Client: The target is a Knr4/Smi1-like domain-containing protein from Tenacibaculum.

Target sequence: MQLLKDYEAKKNISFPIVYIDFFSKYQKKLPHGLVGTDVFNGVEDLNLWAKELLNENNVKDFLREDDFVFMMHQGYMFWYFKISGDENPMVYSYFEGDLKPKDRGKLKYFLAEYI

Starting minibinder: SLSGLSKRELRKVKRNMAREMVRIAVDFGFTREEALRLLIEFFREFGQLEPPVAIRRFPEFAEWRAQQ

Backbone model:
């Protein structure tokens, strides 16, 4: 929890309550459905790693400053949401070979598939 | 051993591993979307294997899933 609060203060943002609740429940015990996924161990770095993937694929960087990449699988695909004040935002995905992100449903619904 | 790689180098190795695994799955008849789900399922089942091991074992997993 302190990691997220420190990040919020540093970036002057507020995480969605759905994300805070998810982080609080599972930070110390990764859900089985997320084995092999970078989720909690890369909180400060995942946006940079996602941009590296886009650059390597010659895809225009579509990530805005209010986009937060919260999951990445094997450096090959990532998921993000917009930090906008919505407590249960839409999730978007990108994987190598796509030209643009795809909608994956609201964050609470999306996370339920993996928990 | 991957212990001497920088974090960036390791990410690139994992990315190349994922590219290979997707190609293997597509060769067994999966779509790209299905292949990505198979990658997630594979690591869920077997843990975070080293890239050479994952590449070696994935074909049997993909073949088995193609028959289900």
């Amino acid at each position: 929890m302190q990691l997220l609060k420190d990040y919020e203060a540093k970036k002057n943002i507020s995480f969605p309550i759905v994300y805070i609740d998810f982080f609080s429940k599972y930070q110390k015990k990764l859900p089985h459905g997320l084995v092999g996924t970078d989720v909690f161990n890369g909180v400060e770095d995942l946006n940079l790693w996602a941009k590296e993937l886009l650059n390597e694929n010659n895809v225009k960087d579509f990530l805005r400053e209010d986009d937060f990449v919260f999951m990445m699988h094997q450096g090959y695909m990532f998921w993000y949401f917009k930090i906008s004040g919505d407590e249960n935002p839409m999730v978007y995905s990108y994987f190598e070979g796509d030209l643009k992100p795809k909608d994956r449903g609201k964050l609470k619904y999306f996370l339920a598939e993996y928990i | 051993s991957l212990s001497g790689l920088s974090k960036r180098e390791l990410r690139k190795v994992k990315r190349n591993m994922a590219r290979e695994m997707v190609r293997i799955a597509v060769d067994f008849g999966f779509t790209r979307e299905e292949a990505l789900r198979l990658l997630i399922e594979f690591f869920r089942e077997f843990g975070q294997l080293e890239p050479p091991v994952a590449i070696r074992r994935f074909p049997e997993f993909a073949e088995w899933r193609a028959q289900q």

Consultant: All structures and binding effects here are predictions from modelled interfaces, not measurements.

Client: Characterise the binding outcome of Arg32Tyr + Phe43Tyr in the binder.

Consultant: Predicted binding is greatly impaired. In the starting design's second helix, Arg32 hydrogen-bonds to the backbone of target Glu96, and Phe43 rests against target His73 and Gln74. The mutant has no reliable placement, and this pair alone cannot tell us which substitution is responsible.

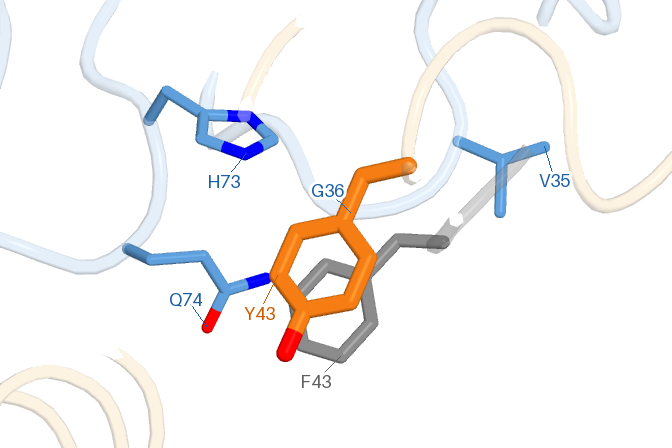
Phe43Tyr near target His73 and Gln74, with the old side chain gray, the new one orange and target residues blue. Throughout, dashed lines are the polar contacts of just the one model drawn; the text goes by what most predictions agree on, which may be fewer bonds.

Client: Does the Arg44Thr mutant bind more tightly than the baseline?

Consultant: No, predicted binding is weaker. Threonine keeps this second-helix position's backbone hydrogen bond and packing with target His32, but loses the packing on target Gly33. Its short, branched side chain probably lacks the reach.

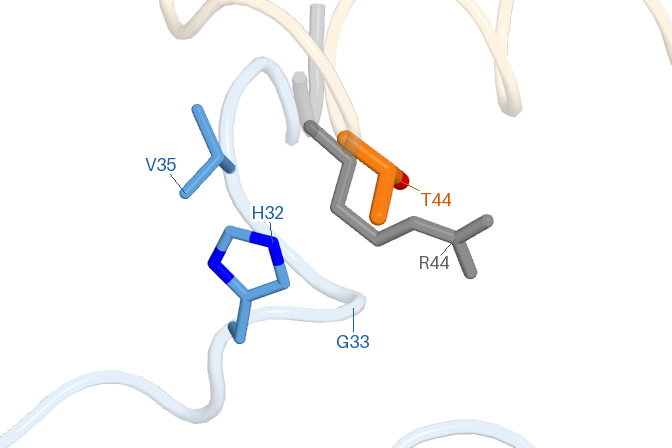
Arg44Thr beside target His32, Gly33 and Val35.

Client: What happens to affinity with Lys12Ile + Lys14Glu?

Consultant: Computed affinity falls. In the first helix, Lys12 has no stable contact, and isoleucine only grazes target Glu56. Glu14 retains lysine's packing on target Gln74 and adds a hydrogen bond to the Gly75 backbone. However, binder Arg15 and Met17 lose contacts with Gln74, which may outweigh that gain.

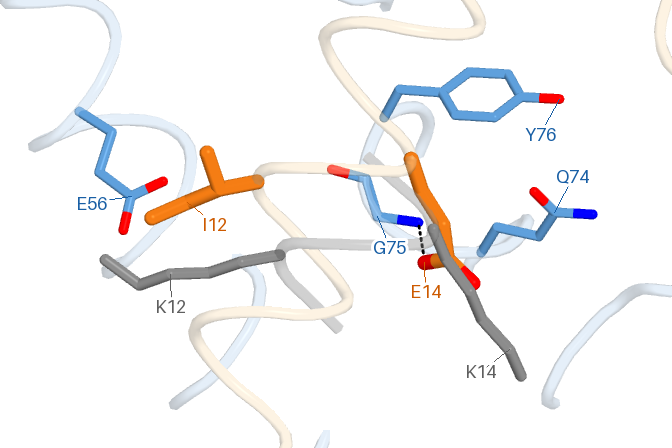
Lys12Ile + Lys14Glu with target Glu56, Gln74, Gly75 and Tyr76.

Client: Does Leu39Asn do anything to binding?

Consultant: Yes, it is predicted to weaken it. Leu39, in the second helix, only brushes target His73, whereas asparagine hydrogen-bonds to target Tyr76. Binder Arg15 also replaces Arg19 against that ring. The new bond may not repay the cost of stripping water from an amide.

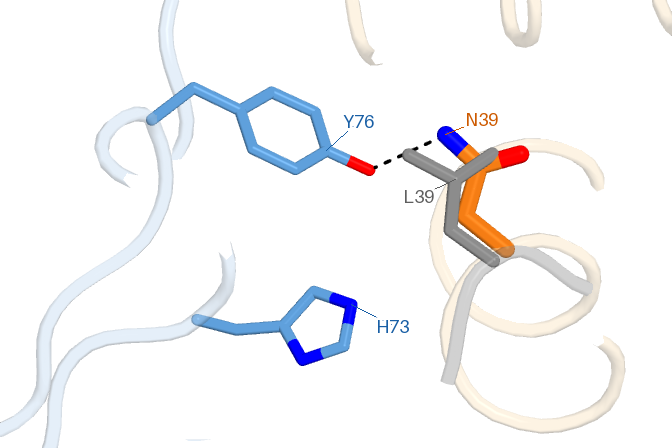
Leu39Asn near target His73 and Tyr76.

Client: How would you characterise Arg19Met?

Consultant: Predicted binding improves, so this becomes the baseline. Methionine gives up arginine's salt bridges to target Glu56 and Glu96 but still packs on Tyr76 and Glu96. Binder Arg11 and Arg15 now pair with those acids between them, and binder Lys7 reaches target Asp45 and Trp49. A flexible, neutral side chain may relieve crowding of positive charge along the first helix.

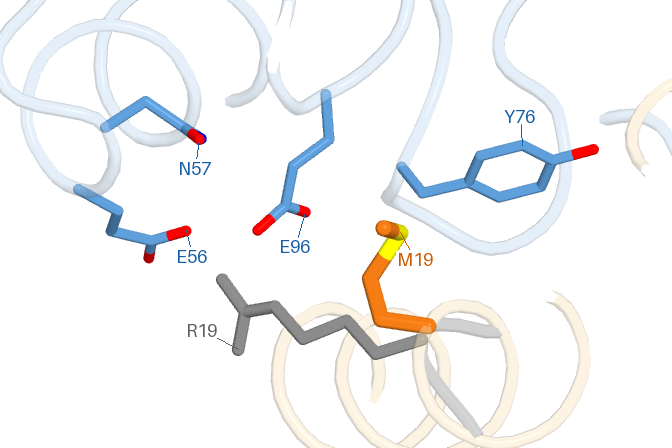
Arg19Met among target Glu56, Asn57, Tyr76 and Glu96.

Client: Does Arg15Glu + Met19Ile bind more tightly than that baseline?

Consultant: No, it is expected to bind far more weakly, and has no dependable bound arrangement. Arg15 bridges target Glu56 and Glu96, so glutamate would plausibly be repelled. Branched isoleucine might also fit against target Tyr76 less well than methionine, but the effects cannot be separated.

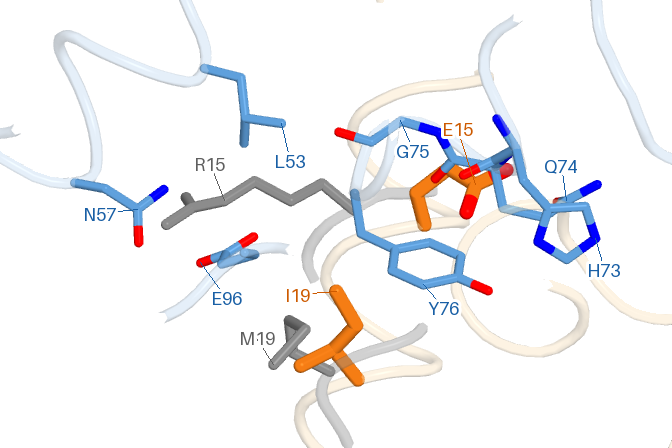
Arg15Glu + Met19Ile laid onto the earlier pose, near target Leu53, Gln74, Tyr76 and Glu96.

Client: What happens to affinity with Lys14Leu + Leu36Gln?

Consultant: Predicted affinity falls sharply. In the baseline, Lys14 lies against target Gln74, and Leu36, in the second helix, against target Tyr76, Met77 and Phe95. The mutant cannot be placed with confidence, so neither substitution can be singled out.

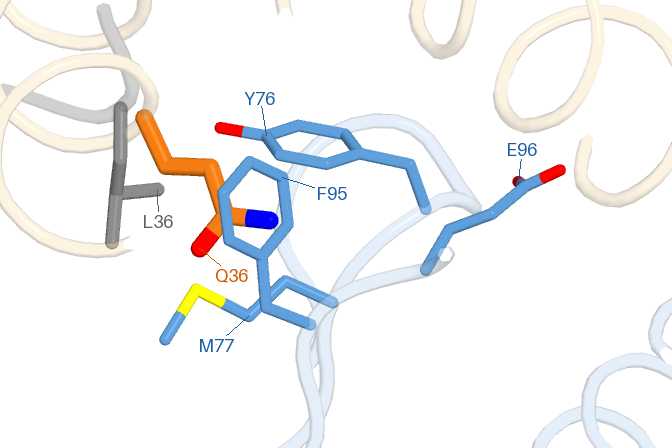
Leu36Gln laid onto the earlier pose, beside target Tyr76, Met77, Phe95 and Glu96.

Client: Does Lys14Pro have any effect?

Consultant: Yes, it greatly weakens modelled binding. The binder sits differently, and position 14 loses target Gln74 without finding a stable partner. Proline lacks the backbone hydrogen that a helix needs, so it may distort this stretch.

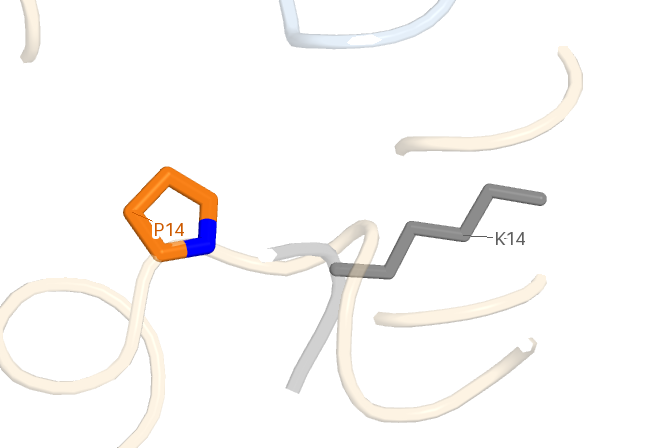
Lys14Pro, with the old binder laid onto the new pose and no target residue close enough to draw.

Client: Characterise the outcome of Arg15Lys + Val22Ala.

Consultant: Predicted binding is severely impaired, with no trustworthy docking. Lysine keeps the charge but lacks arginine's broad guanidinium group, which may be needed to span target Glu56 and Glu96. Alanine trims a first-helix side chain that touches target Phe95. Either could matter.

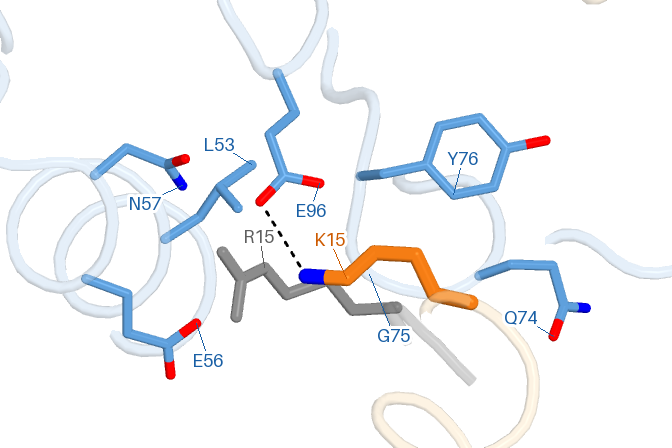
Arg15Lys among target Leu53, Glu56, Tyr76 and Glu96.

Client: Is Phe43Trp a tighter binder than the baseline?

Consultant: No, computed binding is much weaker. Phe43 rests on target Gln74, while the tryptophan mutant finds no convincing position. The double ring may be too bulky for this spot.

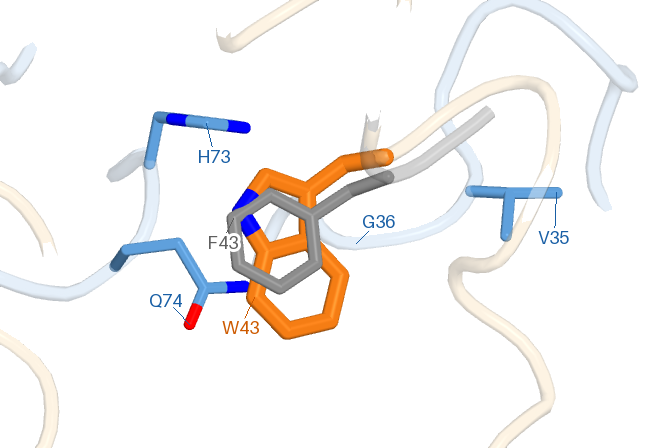
Phe43Trp near target Val35, Gly36, His73 and Gln74.

Client: What does Phe43Tyr + Gln48Asp do to affinity?

Consultant: Predicted affinity rises, and both substitutions join the baseline. Tyr43 packs on target His73 as well as Gln74. Asp48, in the loop after the second helix, keeps glutamine's hydrogen bond to Gln74. Binder Ile40 and Arg44 gain contacts with target Trp79 and Tyr114 respectively, though binder Arg11 loses some of its own. The second helix may be better seated.

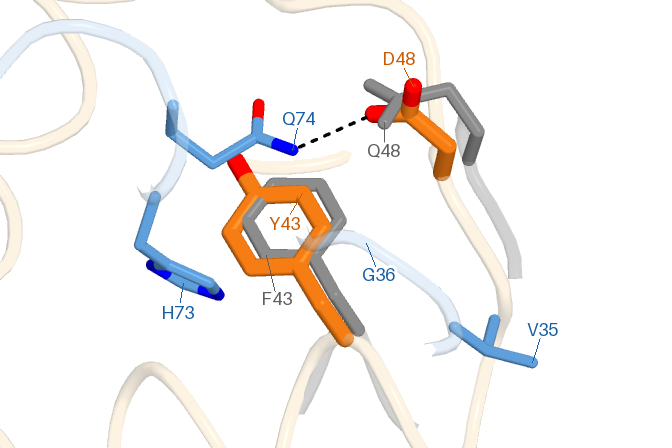
Phe43Tyr + Gln48Asp beside target Val35, Gly36, His73 and Gln74.

Client: Does Val22Leu + Arg44Tyr change binding?

Consultant: Yes, it is predicted to weaken it greatly, leaving no credible complex. Val22 touches target Phe95, and Arg44 hydrogen-bonds to the backbones of target Gly33 and Tyr114. Leucine could crowd the first site, or a rigid ring could disturb the second.

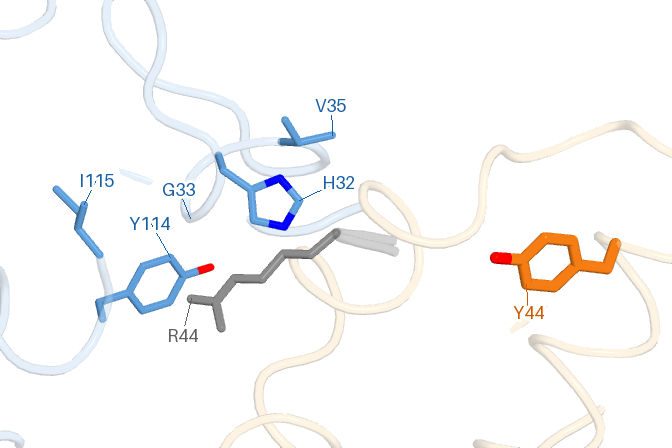
Arg44Tyr laid onto the earlier pose, near target His32, Gly33 and Tyr114.

Client: How would you characterise the reversion Asp48Gln?

Consultant: Predicted binding is greatly impaired, so aspartate matters, at least alongside Tyr43. Both side chains hydrogen-bond to target Gln74, but with glutamine, binder Ile40 and Arg44 lose touch with target Tyr114. The shorter, charged residue may position the helix end better, though the contacts hardly explain so large an effect.

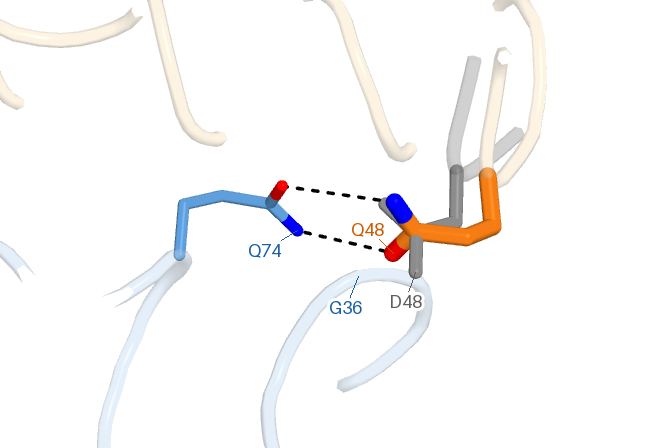
Asp48Gln near target Gly36 and Gln74.

Client: Does Arg32Tyr alone bind more tightly than the baseline?

Consultant: No, modelled binding is far weaker, and the placement is unreliable. Here Arg32 packs on target Phe95, hydrogen-bonds to the Glu96 backbone and pairs with Asp98. Tyrosine cannot supply the positive charge this acidic loop appears to favor. This substitution may also account for the earlier result with Arg32Tyr + Phe43Tyr.

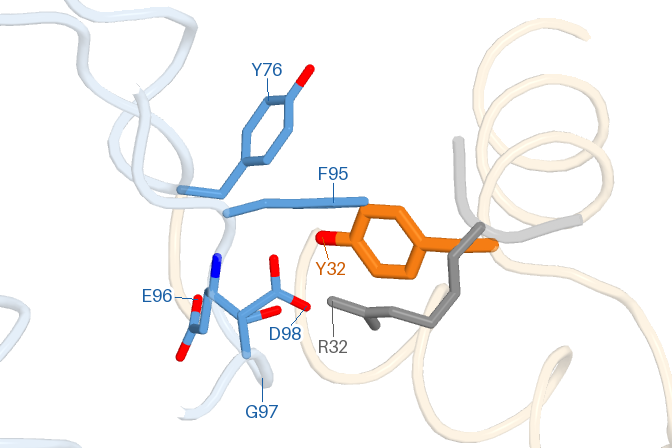
Arg32Tyr laid onto the earlier pose, beside target Phe95, Glu96, Gly97 and Asp98.

Client: What happens to affinity with Arg15Asn?

Consultant: Computed affinity drops steeply, and no bound position is convincing. Besides its salt bridges, Arg15 lies along target Leu53, Gly75 and Tyr76, with its backbone bonded to that of Gln74. Short, neutral asparagine probably replaces neither the packing nor the charge.

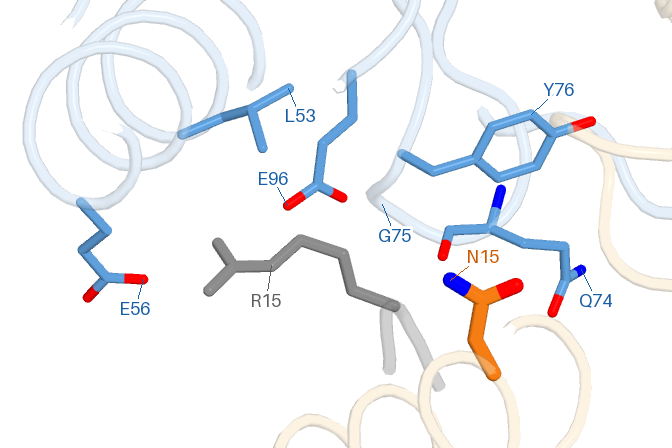
Arg15Asn laid onto the earlier pose, among target Leu53, Glu56, Tyr76 and Glu96.

Client: Does Arg15Asp do anything to binding?

Consultant: Yes, it is expected to weaken it greatly, again without a reliable complex. Aspartate is as short as asparagine and would face target Glu56 and Glu96 with a like charge. Arginine's reach and positive charge both seem important.

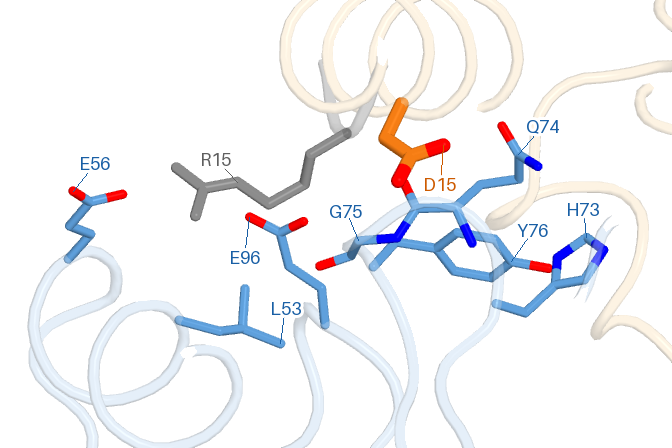
Arg15Asp laid onto the earlier pose, near target Glu56, Gln74, Tyr76 and Glu96.

Client: Characterise the outcome of Leu36Gln + Arg44Gln.

Consultant: Predicted binding improves, and both are kept. Gln36 preserves leucine's packing on target Tyr76, Met77 and Phe95 and adds a hydrogen bond to Tyr76. Gln44 loses the bond to target Tyr114, but keeps Gly33 and gains a backbone bond to His32. Binder Arg11 also regains target Glu56, Met72 and Gly75. Neither substitution earns sole credit, and since Leu36Gln fares badly with Lys14Leu, its value may depend on context.

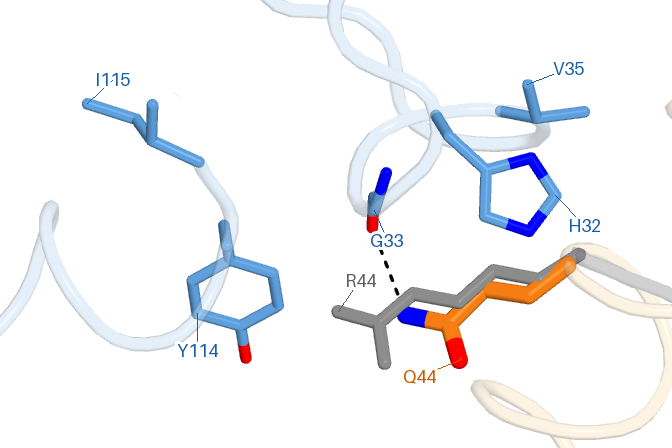
Arg44Gln near target His32, Gly33 and Tyr114.

Client: Which design is best overall?

Consultant: This one, which carries Arg19Met + Leu36Gln + Phe43Tyr + Arg44Gln + Gln48Asp. It has a confidently modelled interface and is predicted to bind far better than the starting design.

Final sequence: SLSGLSKRELRKVKRNMAMEMVRIAVDFGFTREEAQRLLIEFYQEFGDLEPPVAIRRFPEFAEWRAQQ

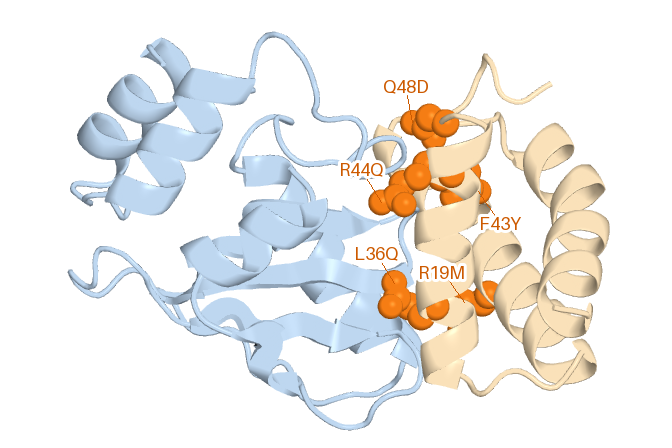
The whole final complex, with the target pale blue, the binder pale orange and side chains that differ from the start as orange spheres.

Client: What does this target want from a binder?

Consultant: The predictions favor arginine at binder position 15, between target Glu56 and Glu96, and at 32, beside target Asp98. Binder Arg11 adds salt bridges to target Glu52 and Glu56, while neutral methionine is preferred to another arginine at 19. Around target Tyr76 and Phe95, the best design uses Met19, Val22 and Gln36, combining packing with a hydrogen bond. Near target Gln74, the predictions favor Tyr43 together with Asp48, and position 44 appears to suit a long, flexible, polar side chain that reaches target Gly33.

They argue against short or acidic residues at binder position 15, proline at 14, tyrosine at 32, asparagine at 39, tryptophan at 43 and threonine at 44. The preferences at 22 and 36 are less certain, because those positions only change alongside others.